# Side-chain swaps in a minibinder for a Streptomyces CHAD domain protein

Target sequence: MLGLTTTKRLRATEALLQRAYVAAEFDRVRLQASHRRERQLHRGLAHALHLLAGAARERTQAQTALRSLQPLLPVRRAR

Starting binder sequence: SKEELLEIAKEALEKFKEYMEEFPKFFRKKLKKAKSSEERREYKEFFEEGSEELEEEYEELKAELKLAEEE

A model of the two together, with the target as the first chain:
């Protein structure tokens, strides 16, 4: 019965697609909730993020100076 | 010049240290004002991760500067 077998395969395929769709929706909802939590945390820690950004700028300035210094040193290993 | 570049790196490292030292002061204030155990846990996790990262970067820069000064 080719028609019955084909119908059974279609139902199985639809069940797999439905489970995949539900799983994708749960993942999307989790990502949305995670983004909202991240934004709330970001607002609550704005000063701490400012401190980290300031530190990152000074690190970059120090790293740039040290990299520019390497060719001027008489005995220096490759970085 | 070598001396100028060393001074720039030293000043940047000193300013980096100032930011690193202010970080725990802010965290203490936030922990005192946290309204829930979940909020307190999130602040604690953020502080521990940030503090560890800052300390690691500071020690790396300090070691690199020390090597440059010895030449």
């Amino acid at each position: 019965m080719l028609g019955l077998t084909t119908t059974k395969r279609l139902r199985a395929t639809e069940a797999l697609l439905q489970r995949a769709y539900v799983a994708a929706e749960f993942d999307r909802v989790r990502l949305q909730a995670s983004h909202r939590r991240e934004r709330q945390l970001h607002r609550g820690l704005a000063h701490a993020l400012h401190l980290l950004a300031g530190a990152a700028r000074e690190r970059t300035q120090a790293q740039t100076a040290l990299r520019s210094l390497q060719p001027l040193l008489p005995v220096r290993r490759a970085r | 010049s070598k001396e100028e570049l060393l001074e720039i790196a030293k000043e940047a490292l000193e300013k980096f240290k100032e930011y690193m030292e202010e970080f725990p002061k802010f965290f203490r204030k936030k922990l005192k004002k946290a309204k829930s155990s979940e909020e307190r846990r999130e602040y604690k996790e953020f502080f521990e991760e940030g503090s560890e990262e800052l300390e690691e970067e500071y020690e790396e820069l300090k070691a690199e500067l020390k090597l440059a000064e010895e030449e």

The target is a CHAD domain-containing protein from an unclassified Streptomyces, possibly just one domain of it. The site is almost entirely helical and runs from about R37 to P74. Along it, small target residues (G44, A48, G54, A55, A62, A65) lie among leucines and charged side chains such as E58 and R59. The binder has 71 residues and lays two helices against this surface.

Nothing here was tested in an assay, so the structures and all changes in binding are a model's predictions. Each trial alters the working design, the best binder so far, and is compared with it.

## Trial 1: K to V at position 30

Q: Binder K30, in the first helix, hydrogen-bonds to the backbone of target G44. What happens when it becomes valine?

A: Computed binding goes up, and V30 joins the working design. The valine rests against target G44, while binder K33 gains contact with target R37 and a hydrogen bond to target Q40. A compact nonpolar group may suit the surface that glycine leaves open, though other contacts shift too.

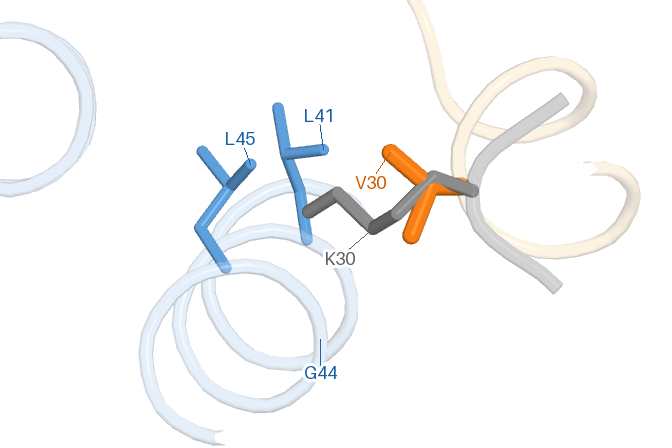
K to V at position 30 near target L41, G44 and L45, with the old binder laid onto the new pose, the old side chain gray, the new one orange and target residues blue. Each close-up shows one of several predicted models, with close polar atoms joined by dashes; only those that persist from model to model count as bonds in the text.

## Trial 2: Y to L at position 19

Q: Binder Y19, in the first helix, spans target L51, G54, A55 and E58. How does leucine fare there?

A: Computed binding goes down sharply, and Y19 stays. The model cannot place this variant with confidence, so there are no reliable contacts to explain the loss.

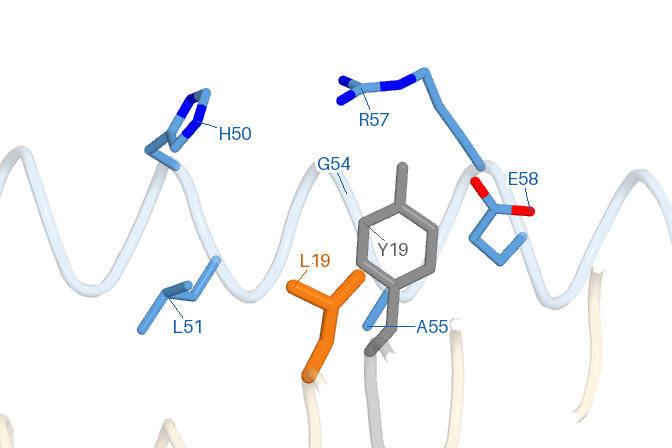
Y to L at position 19, with target L51, G54, A55 and E58.

## Trial 3: E to T at position 57

Q: From the second helix, binder E57 forms a salt bridge with target R59. What does a swap to threonine do?

A: It sends computed binding down, so E57 is kept. Threonine still touches target R59 but has no charge to pair with it, which probably accounts for the drop.

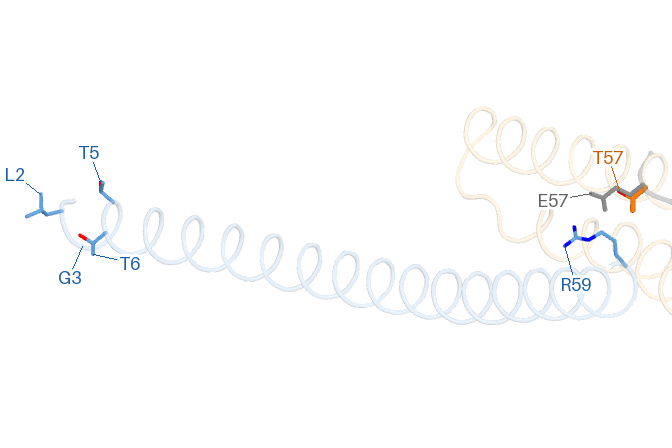
E to T at position 57, with target R59, L2, T5 and T6.

## Trial 4: L to F at position 54

Q: Binder L54, in the second helix, sits against target L52. What follows if it becomes phenylalanine?

A: Computed binding goes far down, and the swap is dropped. The ring reaches both L52 and A55 on the target, but contacts elsewhere disappear, including binder F47 with target A48 and the salt bridge from binder K35 to target E38. The extra bulk may shift how the helices sit.

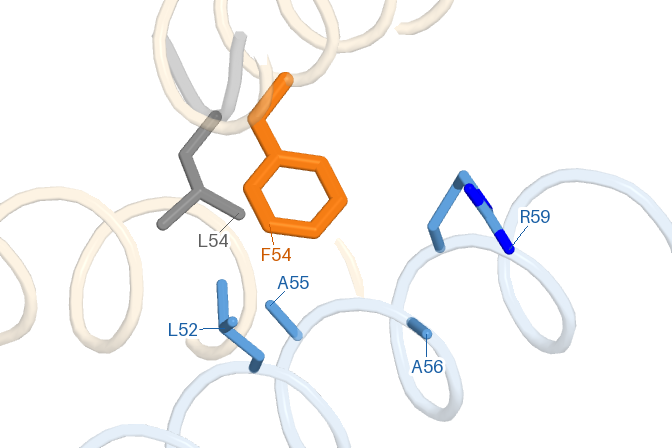
L to F at position 54, with target L52, A55, A56 and R59.

## Trial 5: L to M at position 6 and E to K at position 57

Q: Binder L6, early in the first helix, touches target L69, and binder E57 pairs with target R59. What comes of methionine and lysine in their places?

A: Computed binding falls steeply, and neither swap is kept. No dependable pose emerges. Putting a positive lysine opposite a positive arginine is a plausible cause, but the methionine's share cannot be separated out.

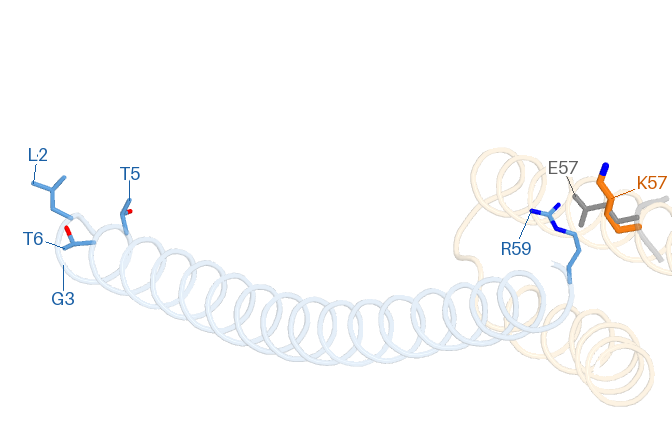
E to K at position 57, with target R59, L2, T5 and T6.

## Trial 6: E to Y at position 60

Q: Binder E60, in the second helix, has no lasting contact with the target. How does the design respond to tyrosine?

A: Computed binding goes down, leaving E60 in place. Tyrosine finds no lasting contact either, and two salt bridges vanish: binder K35 with target E38, and binder E57 with target R59. The cost therefore seems to be indirect.

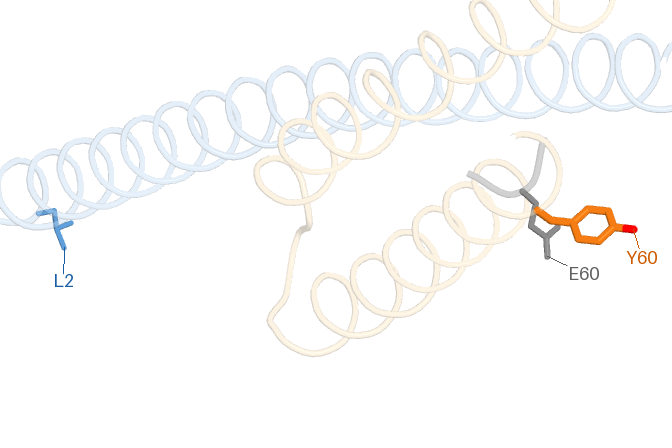
E to Y at position 60, with target L2.

## Trial 7: F to M at position 16 and K to L at position 33

Q: In the first helix, binder F16 lies against target A55 and R59. Binder K33 touches target R37, Q40 and L41, with a hydrogen bond to Q40. What do methionine at 16 and leucine at 33 do?

A: Together they bring computed binding up, and both are carried forward. M16 keeps the ring's partners, while L33 touches target Q40 and L41 without that hydrogen bond. Binder L13, F47 and L54 gain contacts with target A62, L49 and A55, respectively, although binder K35 loses its salt bridge. Closer nonpolar packing may explain the gain, but neither swap can be credited alone.

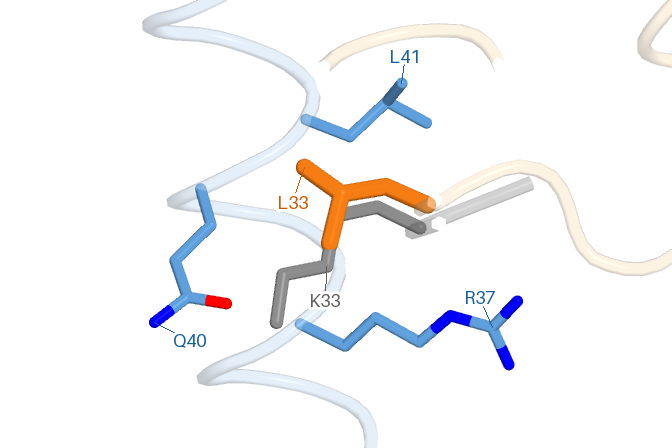
K to L at position 33, with target R37, Q40 and L41.

## Trial 8: M to E at position 16

Q: Binder M16 now covers target A55 and R59. What happens with glutamate there?

A: Computed binding drops a long way, so M16 remains. Glutamate touches the same two residues but forms no salt bridge with the arginine. It probably pays to bury its charge in a spot that accepts nonpolar phenylalanine or methionine.

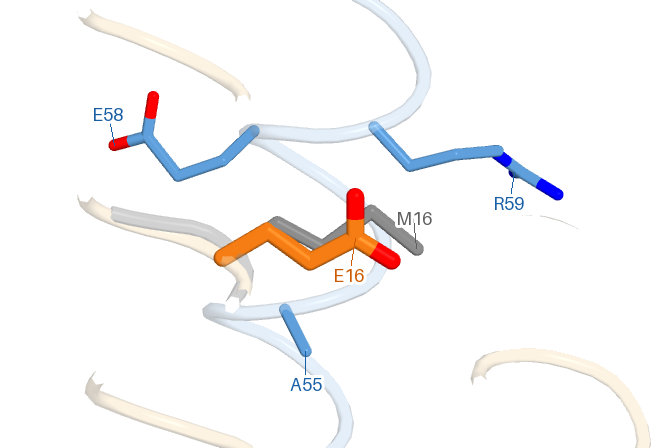
M to E at position 16, with target A55, E58 and R59.

## Trial 9: K to L at position 2

Q: Binder K2, at the start of the first helix, touches target L69. What is the effect of leucine?

A: Computed binding holds about level, and K2 stays. Leucine adds a contact with target L72, but this one near the chain's end may be too exposed to matter much.

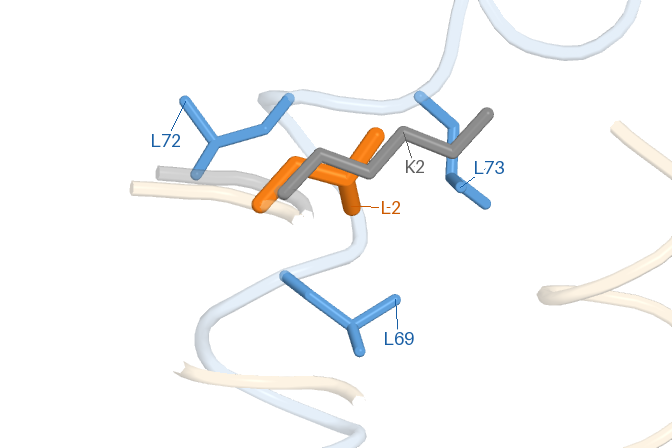
K to L at position 2, with target L69, L72 and L73.

## Trial 10: E to D at position 22 and E to L at position 57

Q: Binder E22, in the first helix, leans on target L51, while binder E57 bridges to target R59. How do aspartate at 22 and leucine at 57 fare?

A: The pair takes computed binding far down and is discarded. Both residues still touch their partners, but leucine cannot make the salt bridge. That loss is a likely cause, as with threonine, though the shorter aspartate may contribute.

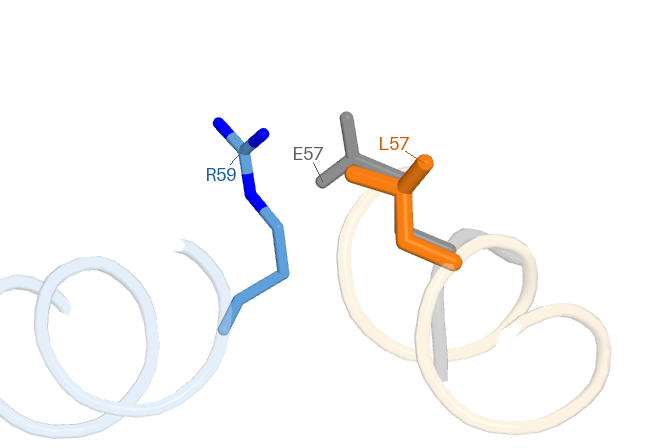
E to L at position 57, with target R59.

## Trial 11: A to I at position 12

Q: Binder A12, in the first helix, meets target E58, Q61 and A62. What does isoleucine do there?

A: Computed binding goes down heavily, and A12 is retained. The model settles on no trustworthy arrangement. A larger, branched side chain may simply not fit where the helices approach so closely.

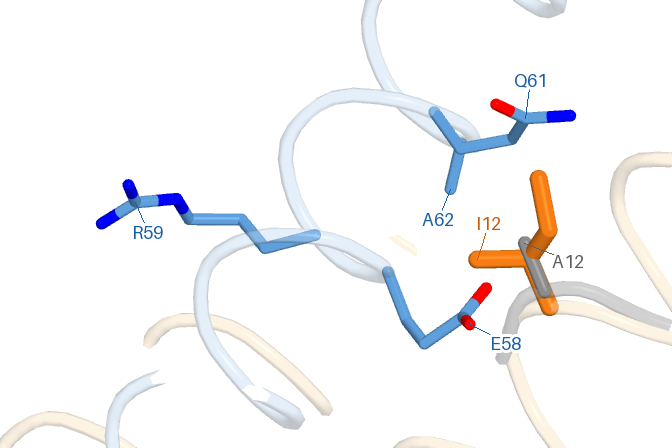
A to I at position 12, with the variant laid onto the earlier design's pose beside target E58, R59, Q61 and A62.

## Trial 12: Y to Q at position 19 and A to S at position 68

Q: Binder Y19 covers target L51, G54, A55 and E58, while binder A68, late in the second helix, grazes target L69 and L73. What follows from glutamine at 19 and serine at 68?

A: Computed binding is essentially unchanged, and neither swap is adopted. Q19 keeps target G54 and A55 and hydrogen-bonds to the A55 backbone, perhaps offsetting the lost ring contacts. S68 only brushes the target.

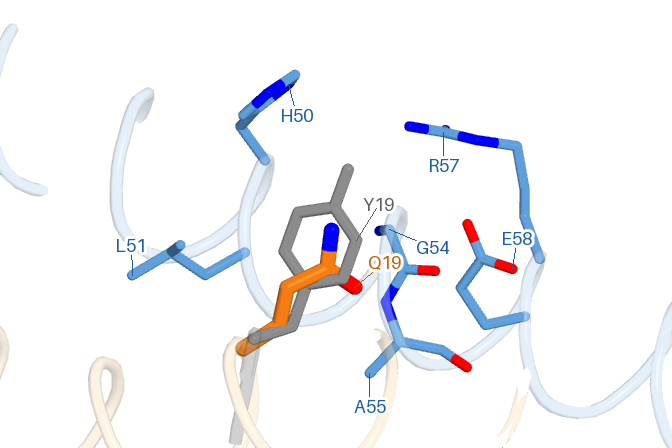
Y to Q at position 19, with target L51, G54, A55 and E58.

## Trial 13: Y to L at position 19 and F to L at position 47

Q: Binder Y19 has those same partners, and binder F47, in the second helix, touches target L45, A48, L49 and L52. What if both become leucine?

A: Computed binding stays about the same, so the working design keeps both rings. L19 touches target G54 and A55, and L47 touches target L45 and A48. Leucine at 19 was very costly in trial 2, so its effect appears to depend on its surroundings. Positions 16, 33 and 47 all differ here, and the contacts do not show which matters.

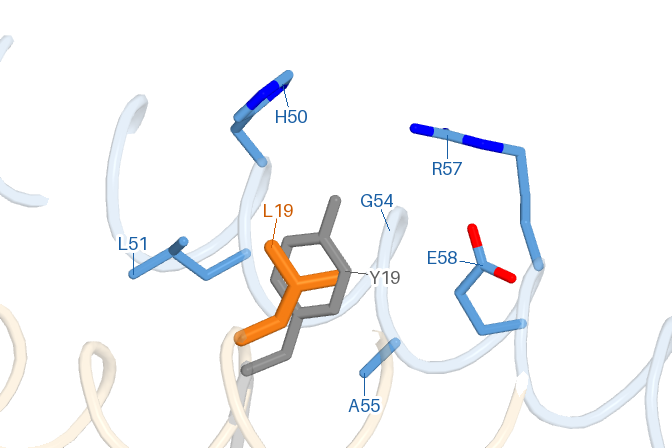
Y to L at position 19, beside target L51, G54, A55 and E58.

## Trial 14: K to D at position 15 and E to Q at position 22

Q: Along the first helix, binder K15 touches target E58, and binder E22 touches target L51. What do aspartate at 15 and glutamine at 22 bring?

A: There is little movement in computed binding, and the swaps are set aside. Both contacts persist, although D15 puts a negative charge near target E58. Water may screen that repulsion, and the original lysine made no salt bridge to lose.

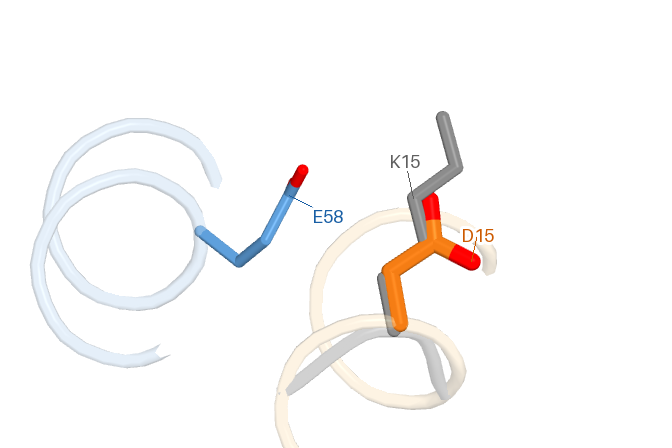
K to D at position 15, with target E58.

## Trial 15: F to T at position 26 and G to I at position 50

Q: Binder F26, in the first helix, touches target H47, while binder G50, in the second, makes no consistent contact. What happens with threonine at 26 and isoleucine at 50?

A: Computed binding goes up, and both swaps enter the working design. T26 sits against target G44, H47 and A48, and I50 reaches target L52. Threonine may fit the shallow surface better, while isoleucine may fill a gap and steady the helix more than glycine does. Their separate contributions are unknown.

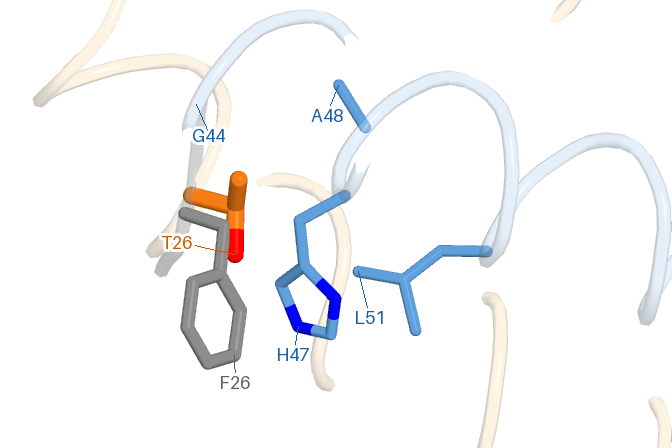
F to T at position 26, with target G44, H47, A48 and L51.

## Trial 16: R to S at position 40 and S to A at position 51

Q: In the second helix, binder R40 has no regular target partner, and binder S51 skims target L52. How do serine at 40 and alanine at 51 fare?

A: They leave computed binding roughly where it was and are not kept. S40 still lacks a partner and A51 only skims the same leucine, suggesting that neither position bears much of the interface.

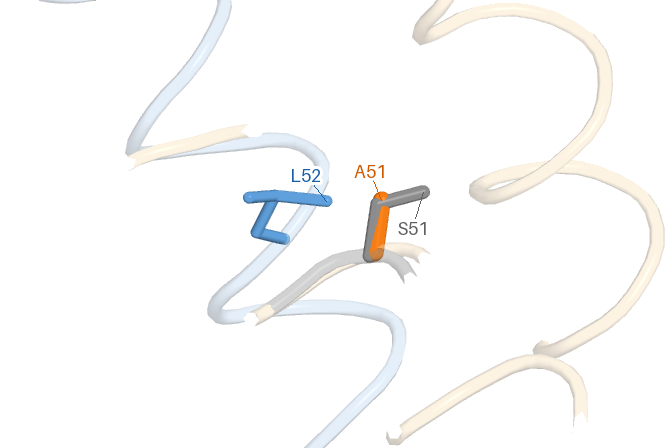
S to A at position 51, with target L52.

## Trial 17: E to A at position 71

Q: Binder E71, at the chain's tip, rests on target P74. What does alanine change?

A: Computed binding hardly moves, and E71 stays. Alanine makes only glancing contact with target L73 and P74, so the glutamate's packing probably adds little.

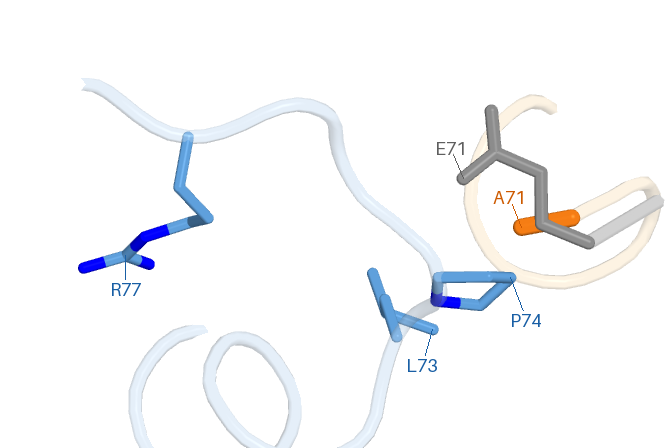
E to A at position 71, with target L73, P74 and R77.

## Trial 18: K to I at position 35 and E to R at position 69

Q: Binder K35, in the loop between the helices, again forms a salt bridge with target E38 in the working design. Binder E69, in the second helix, has no stable target contact. What results from isoleucine at 35 and arginine at 69?

A: Computed binding is about level, and neither swap is taken up. I35 gives up the bridge and just grazes target R37, while binder R69 finds no partner. This loop salt bridge seems dispensable, perhaps because water competes for its charges.

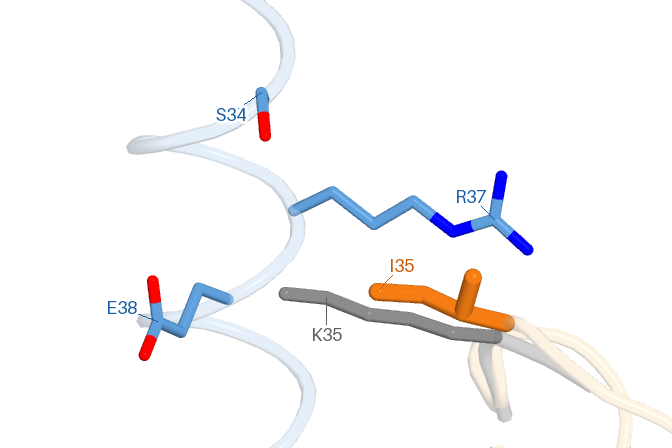
K to I at position 35, with target S34, R37 and E38.

## Trial 19: Y to K at position 19 and E to A at position 71

Q: Binder Y19 lies across target L51, G54, A55 and E58, and binder E71 touches target P74. What do lysine at 19 and alanine at 71 do?

A: Computed binding remains much the same, and the working design stands. K19 lies along target L51, G54 and A55 and forms a salt bridge with target E58, while A71 brushes target L73 and P74. Since the alanine was neutral alone, lysine appears to substitute adequately for tyrosine, its long chain supplying the packing.

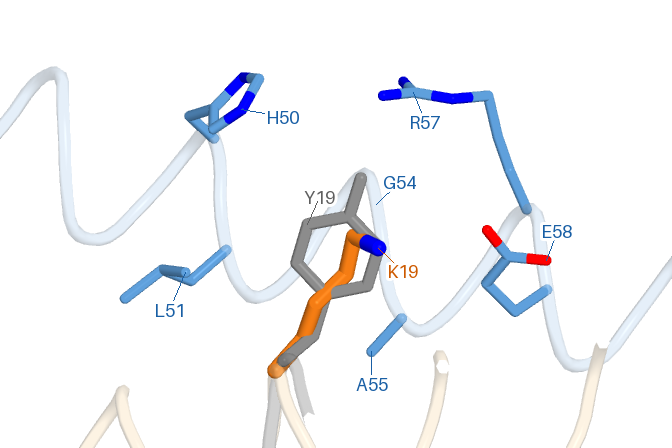
Y to K at position 19, with target L51, G54, A55 and E58.

## The resulting design

The best design comes from trial 15. It carries F to M at position 16, F to T at position 26, K to V at position 30, K to L at position 33 and G to I at position 50. Its computed binding is far above that of the start, and its interface is predicted with confidence.

Final binder sequence: SKEELLEIAKEALEKMKEYMEEFPKTFRKVLKLAKSSEERREYKEFFEEISEELEEEYEELKAELKLAEEE

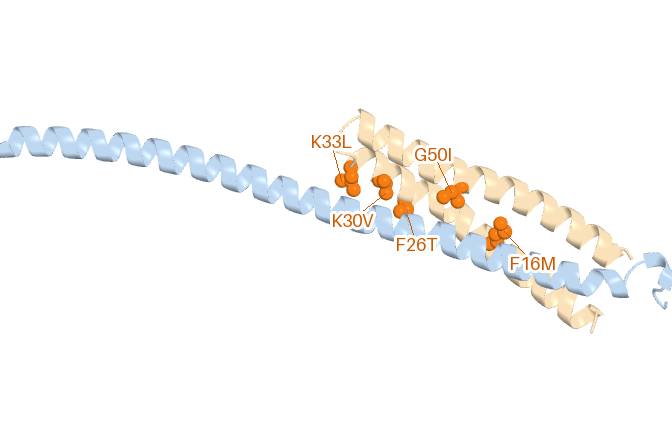
The whole final complex, with the target pale blue, the binder pale orange and side chains that differ from the start shown as orange spheres.

## What this target wants from a binder

The predictions favor a closely fitted, mostly nonpolar face. On the first helix, that means small A12 against target Q61 and A62, nonpolar M16 over target A55 and R59, compact T26 and V30 around target G44, and L33 beside target Q40 and L41. On the second, aliphatic I50 and L54 cover target L52, and negatively charged E57 pairs with target R59. The gains from M16 with L33, and from T26 with I50, are supported only as pairs.

The model is more permissive at binder positions 2, 15, 35, 40, 51, 68, 69 and 71, at least for the swaps tried. Position 19 accepts glutamine, lysine or leucine in later paired swaps, each still covering target G54 and A55, though leucine fares badly in an earlier setting.

The predictions argue against added bulk at positions 12 and 54, a negative charge at 16, and changes that break the salt bridge from binder E57 to target R59, whether directly or from nearby. An added contact alone does not ensure that computed binding goes up.